The target is a YCII-related domain-containing protein from Actinomycetes, possibly a single domain of it, and the binder is a nanobody (VHH).

Target sequence: MAQYMIGMYQPDGVVPPPEFLAPVMARLGELTEELRAAGAFVFGRGLTDASTATVVTAGPGGEVHVTSGPYSEGPEHLGGFDIIEAPDLDTALGWARRLAEITGLPIEVRAFAGSSG

Starting design: QVQLQESGGGLVQPGGSLRLSCAASGGTFSGPLMSWVRQAPGEGREWVSSIDRFGSSTHYADSVKGRFTIARDNVKNTLYLLMDSLKSDDTAVYYCAKLVVGKNRYASVHWGQGTQVTVSS

The two are predicted to dock like this:
């Protein structure tokens, strides 16, 4: 068994009224329950909009710099993620495929460092 | 880039009916959530209806419930809005929207060009 990060990356967006998103939210909830039932779910959450991020860097004299916004300047940022347990990558990709179908988002699958391959 | 093209708008009398259509070009139409959104002159956008990928779950704004029906034909890759019992308040530009939605309730939206619906006596 290995642990995988399943990242959902998305463009900057808007917040429609919640009731208009309900079909997608319901299917995400169902998939999470399937992950739990399979013993595969470790943790997962949505993140606030990338514009709310804060970046902290250390300067050469030990000073700390704090800037608003996401670190990367690209048009898409991490919007949410799951951590799952799976016996191999193919199984993790099976779960990720279903997430991609539900969300319409690019899904990144990466094993945790030090996980058995 | 996927482009969405609405059609079927026009001038209609109160109580009349129209069917709006939305087709994709330059990519796949299929998305997890499709919506109709309208904008009347001088007003913000109003979310009218949504439908999931499989056509099994729908939602309607209170202002259109019982009069409008959203439908999706995945074989033809087309989204529809059937509008009955039209009122002057329904006058707006109607936009088809493809939404991609993650766990954080934020939706990224690909907008169509819009089609004008005018309801007047």

All structures are predicted, and every binding outcome is computed from their interfaces rather than measured. Numbering is sequential along each chain and follows no antibody scheme.

The starting design rests its CDR2 and Leu33 of CDR1 against the target helix spanning Glu19 to Arg27, while framework Trp47 covers target Pro16, Pro17 and Phe20. Binder Pro32, Val100 and Val101 meet a second patch, target Ile102 to Leu105. Further along CDR3, Lys103 forms a salt bridge with target Asp82, and Tyr106 to Ser108 follow the target segment from Gln10 to Pro16. Each mutant is made from, and compared with, the incumbent, the best design so far.

## Mutant 1: L33V

Applied to the starting design, L33V is predicted to be detrimental to binding. Leu33 lies against Leu21, Pro23 and Val24 of the target helix. Valine is also hydrophobic but is shorter and may not reach this surface. The mutant has no reliably modelled pose to confirm this and is dropped.

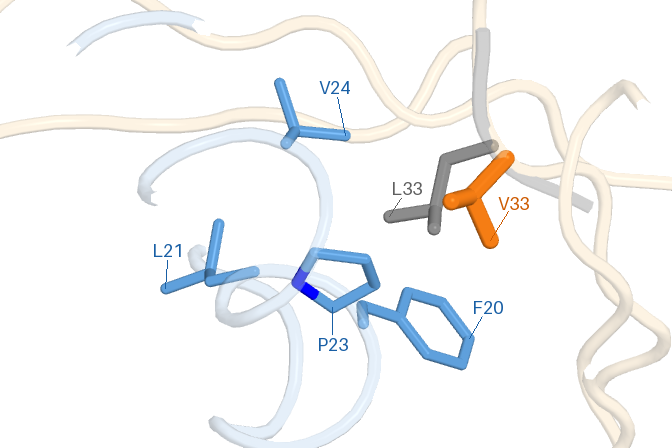
L33V beside target Phe20, Leu21, Pro23 and Val24, with the old side chain gray, the new one orange and target residues blue. Each close-up shows one of several predicted models, with close polar atoms joined by dashes; a bond that most other predictions lack is treated as absent in the text.

## Mutant 2: P32H and G102H

The P32H/G102H mutant should bind less tightly than the incumbent, which is retained. Pro32 in CDR1 contacts target Ile102, Thr103 and Gly104 at the end of a helix. Gly102 in CDR3 only grazes target Gln10, Met25, Leu28, Thr103 and Leu105. A histidine ring could crowd either site, but the mutant's placement is uncertain and the two effects cannot be separated.

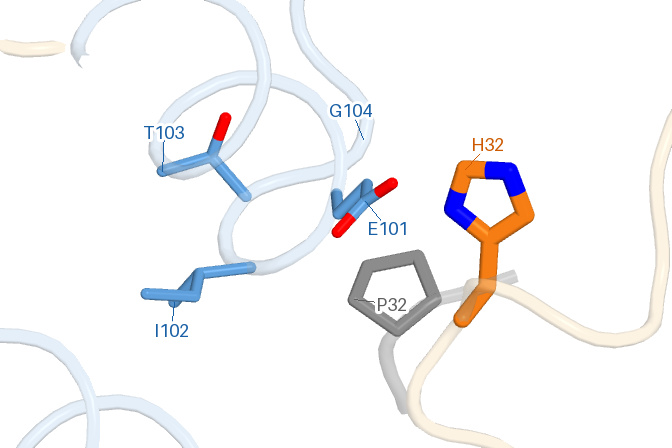
P32H, overlaid on the incumbent's pose, with target Glu101 to Gly104.

## Mutant 3: P32Y and N104T

With P32Y and N104T present, predicted binding appears diminished, and neither is kept. Asn104 in CDR3 sits against target Gly46 and hydrogen-bonds to the backbone of target Leu47 and Gly79. Threonine may be too short to make those bonds, while tyrosine adds bulk where binder Pro32 meets the target. No dependable pose emerges, and either substitution could be responsible.

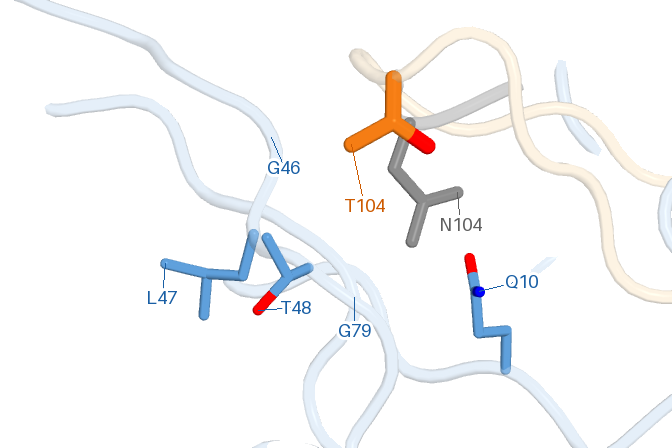
N104T with target Gln10, Gly46, Leu47 and Gly79.

## Mutant 4: N104G

On its own, N104G is predicted to impair binding, so the starting design stands. Glycine removes the side-chain amide from a position facing the backbone of target Leu47 and Gly79, and makes CDR3 more flexible. Either change could explain the loss, although the new contacts cannot be assigned with confidence.

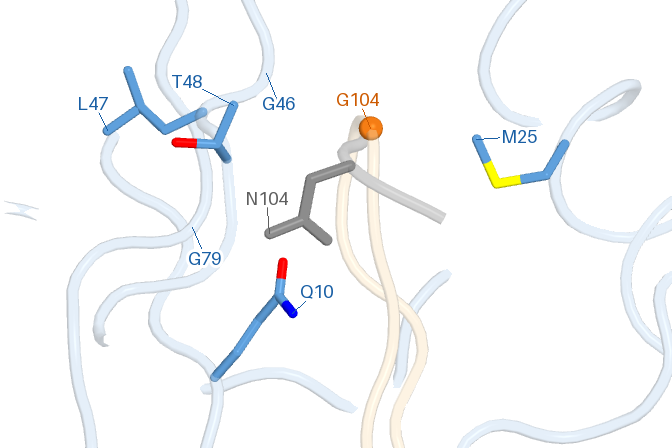
N104G with target Gln10, Met25, Gly46, Leu47 and Gly79.

## Mutant 5: V109A

The V109A mutant is expected to bind more weakly than the incumbent and is set aside. Val109 in CDR3 makes only marginal contact with target Val14, and the mutant lacks a trustworthy pose, so the contacts do not explain the result. The valine may help to support the loop itself.

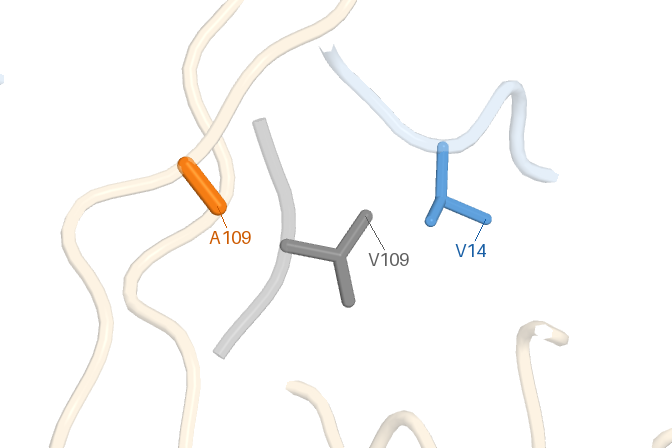
V109A with target Val14.

## Mutant 6: H59V and V100N

In the presence of H59V and V100N, modelled binding appears enhanced, and this mutant becomes the incumbent. In CDR2, His59 lies against target Glu19 and Phe20, whereas Val59 contacts Pro23. In CDR3, Asn100 keeps valine's contacts with target Gly104 and Leu105 and adds a hydrogen bond to the Gly104 backbone. Elsewhere, binder Ser108 loses its hydrogen bond to the backbone of target Pro11. An amide plausibly suits accessible loop backbone, and valine a nonpolar proline ring, but this comparison cannot divide the credit.

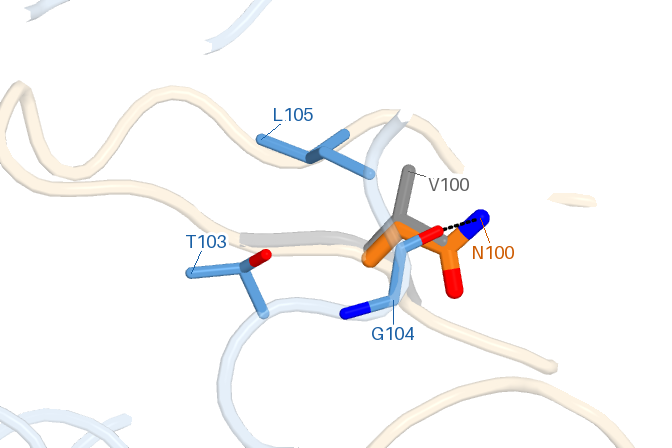
V100N with target Thr103, Gly104 and Leu105.

## Mutant 7: L99F

Applied to the new incumbent, L99F is predicted to be strongly detrimental and is rejected. Leu99 in CDR3 only brushes target Pro16, too little contact to account for so large a loss. The aromatic ring may disturb packing at the base of the loop, but there is no reliable pose to show it.

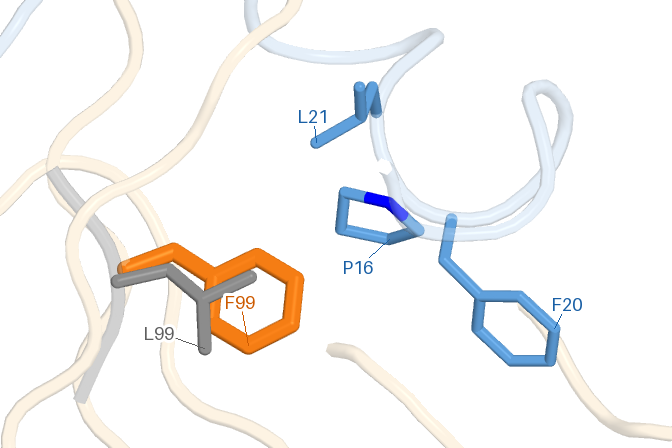
L99F with target Pro16, Phe20 and Leu21.

## Mutant 8: S57K and G102R

The S57K/G102R mutant is expected to bind far less tightly, leaving the incumbent unchanged. Ser57 in CDR2 touches target Pro23, and binder Gly102 lies near a largely nonpolar group that includes target Met8, Met25, Leu28 and Leu105. Long, positively charged side chains may fit poorly in both places. The mutant cannot be placed confidently, and neither substitution is isolated.

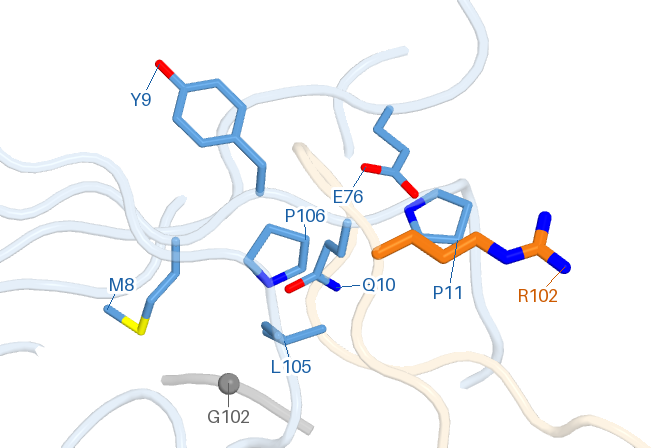
G102R, overlaid on the incumbent's pose, with target Met8 to Pro11, Glu76, Leu105 and Pro106.

## Mutant 9: S108P

With S108P, computed binding appears greatly diminished, and serine stays. Ser108 in CDR3 contacts target Pro11 and directly follows two binder residues whose backbones hydrogen-bond to target Gln10 and Val14. Proline restricts the backbone and removes its NH group, which could distort this stretch. Without a credible pose, that remains an inference.

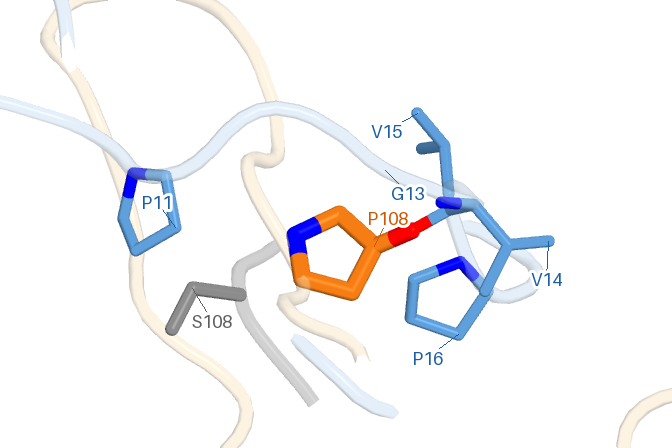
S108P with target Pro11 and Gly13 to Pro16.

## Mutant 10: R53S

R53S is predicted to be beneficial for binding and is carried forward. Arg53 in CDR2 hydrogen-bonds to the backbone of target Glu101, whereas Ser53 gives up that bond and only skims target Arg27. The contacts alone therefore do not explain the gain. Removing a positive charge near Arg27 may relieve repulsion, or the hydrogen bond may not repay the cost of ordering a long side chain.

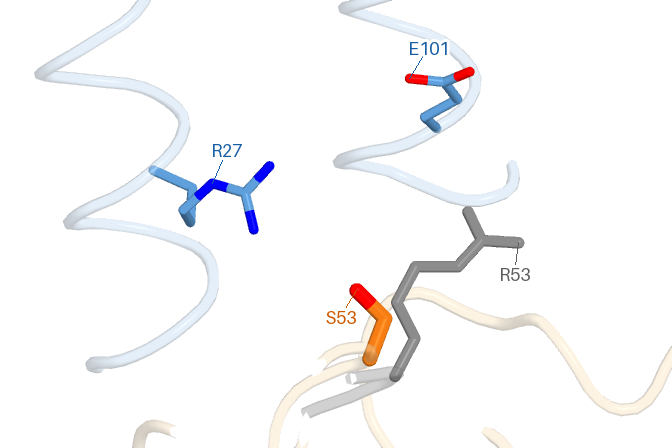
R53S with target Arg27 and Glu101.

## Mutant 11: Y106I

The Y106I mutant is expected to bind far more tightly than the incumbent and replaces it. Both residues make a backbone hydrogen bond to target Gln10 and contact Asp49, but isoleucine touches target Gly13 where tyrosine touches Val15. Binder Lys103 also gains a contact with target Leu28. The smaller, branched side chain may let CDR3 settle more closely against the target, with effects beyond the substituted position.

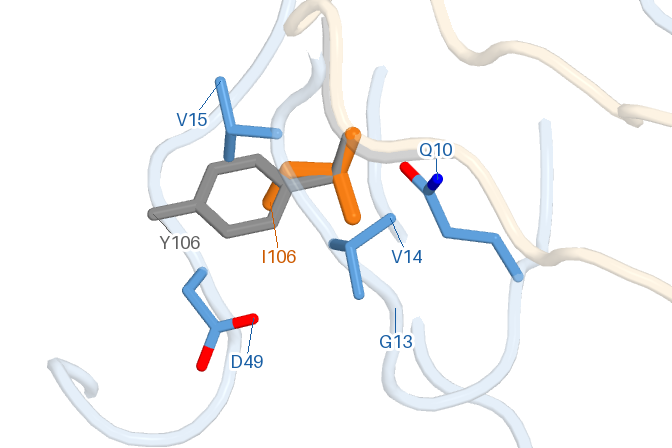
Y106I with target Gln10, Gly13, Val14, Val15 and Asp49.

## Mutant 12: N100V

When N100V restores the starting residue, predicted binding appears diminished, so Asn100 is kept. Valine still contacts target Gly104 and Leu105 but lacks the hydrogen bond to the Gly104 backbone. Binder Lys103 also loses its contact with target Leu28, while binder Asn104 gains packing against target Gly79. This reversal isolates one substitution from mutant 6 and supports a contribution from Asn100 in the present background, probably through its hydrogen bond.

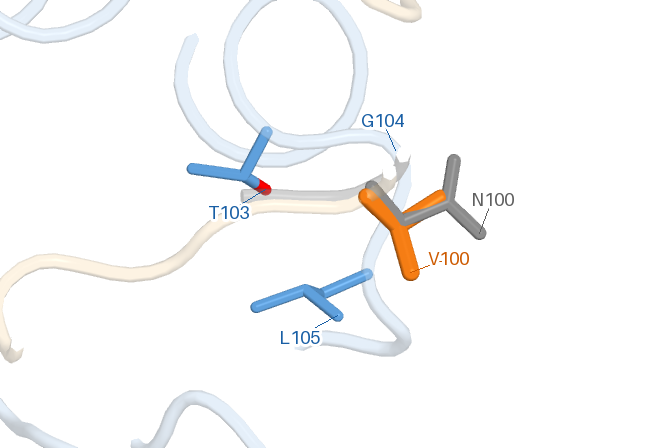
N100V with target Thr103, Gly104 and Leu105.

## Mutant 13: P32Y and S57E

Together, P32Y and S57E are predicted to be highly detrimental, and both are discarded. Binder Tyr32 keeps proline's contact with target Gly104 but loses Ile102 and Thr103. Binder Glu57 touches target Pro23 as serine does, while nearby Phe54 in CDR2 loses its contact with target Arg27. Tyrosine seems to fit the helix end less well than compact proline, though the glutamate may share in the loss.

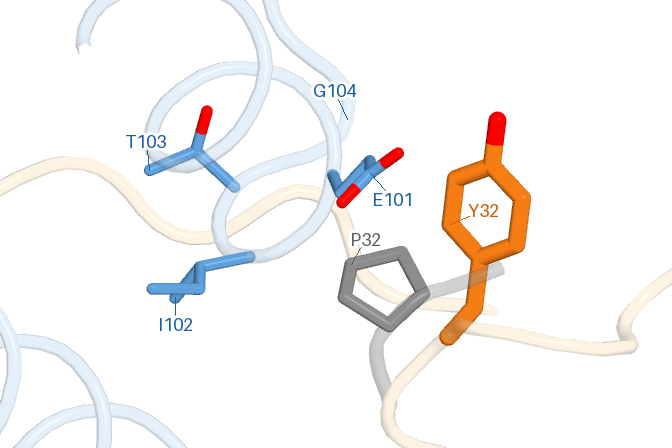
P32Y with target Glu101 to Gly104.

## Mutant 14: G102H

The G102H mutant is expected to bind much less tightly than the incumbent and is not adopted. Where glycine makes only glancing contact, histidine hydrogen-bonds to the backbone of target Met8 and presses against Met8, Gln10, Gly79, Gly80 and Leu105. However, binder Pro32 loses its contact with target Gly104, binder Asn100 its hydrogen bond to that residue, and binder Ser50 its packing against target Phe20. Making room for the ring probably shifts the rest of the nanobody, so that added local contact comes at a greater cost elsewhere.

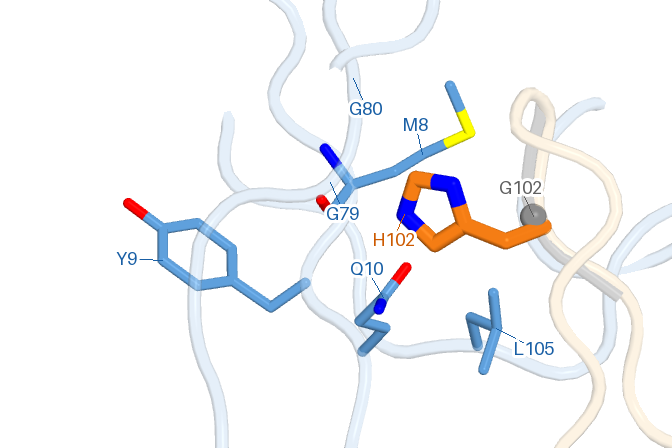
G102H with target Met8, Tyr9, Gln10, Gly79, Gly80 and Leu105.

## Mutant 15: D52Q

In the presence of D52Q, modelled binding appears reduced, and the incumbent holds. Asp52 in CDR2 forms a salt bridge with target Arg27. Neutral glutamine touches Arg27 and Pro23 and hydrogen-bonds to the Pro23 backbone, but the charge pair is gone, as is the contact of binder Phe54 with Arg27. The new interactions apparently do not compensate.

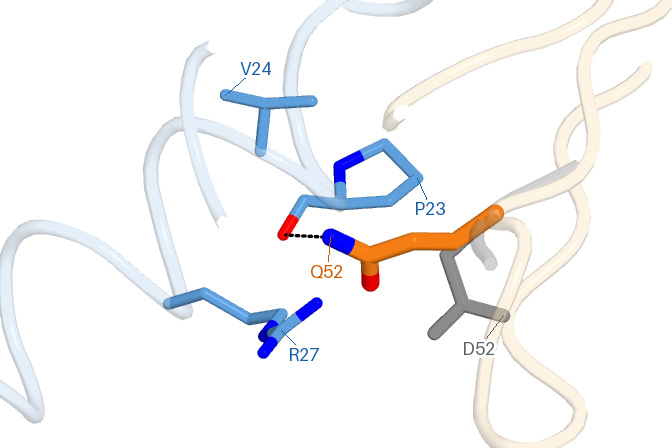
D52Q with target Pro23, Val24 and Arg27.

## Mutant 16: V59Y

Applied to the incumbent, V59Y is predicted to weaken binding severely, so valine is retained. In this background, binder Val59 contacts target Glu19, Phe20 and Pro23, whereas tyrosine keeps only Pro23. Binder Ser50 loses its hydrogen bond to the target Phe20 backbone, binder Leu33 loses target Leu21, and binder Pro32 trades target Gly104 for Val24. These scattered changes suggest that the large ring alters how the nanobody seats on the helix.

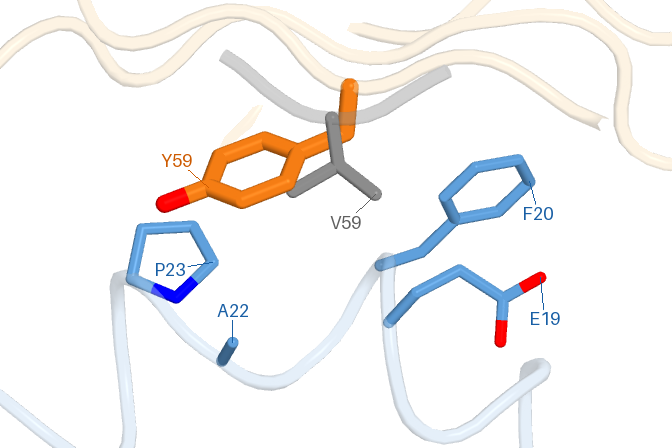
V59Y with target Glu19, Phe20, Ala22 and Pro23.

## Final design and target preferences

The best design overall is mutant 11, which carries R53S, H59V, V100N and Y106I. It is predicted to bind far better than the starting design, and its interface is modelled with confidence.

Final sequence: QVQLQESGGGLVQPGGSLRLSCAASGGTFSGPLMSWVRQAPGEGREWVSSIDSFGSSTVYADSVKGRFTIARDNVKNTLYLLMDSLKSDDTAVYYCAKLNVGKNRIASVHWGQGTQVTVSS

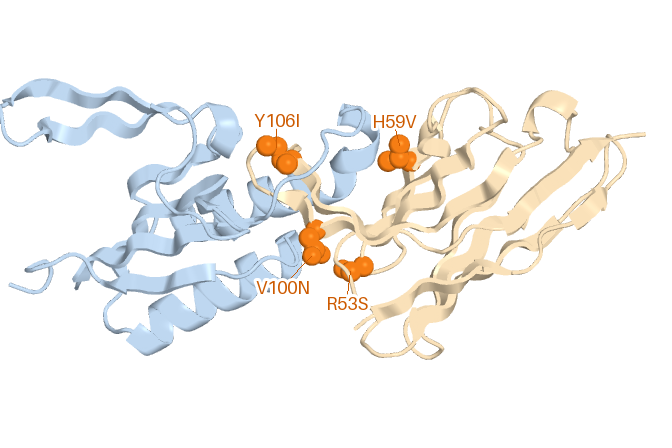
The final complex, with the target pale blue, the binder pale orange and side chains that differ from the start as orange spheres.

Along the target helix from Glu19 to Arg27, the predictions favor aliphatic side chains of matched size: leucine over valine at binder position 33, and valine over tyrosine at 59, although the benefit of H59V alone is untested. Binder Trp47, Ser50, Phe54 and Ser57 complete this face. Near target Arg27, they favor a negative charge at binder position 52 and a small, neutral serine over arginine at 53.

Where the target offers backbone groups, the predictions favor side-chain amides, with binder Asn100 reaching target Gly104 and binder Asn104 reaching target Leu47 and Gly79. Isoleucine is strongly preferred to tyrosine at binder position 106. The modelled interface also draws on binder Pro32 at the helix end, the backbone hydrogen bonds of binder Val101 and Ala107, and the salt bridge from binder Lys103 to target Asp82, none of which is varied alone.

The predictions disfavor bulk at binder Gly102, phenylalanine at 99, proline at 108 and shortening of Val109, and every mutant that replaces Pro32 also fares worse. Overall, they favor side chains that satisfy the target's backbone and charges while leaving the nanobody seated on all its patches at once.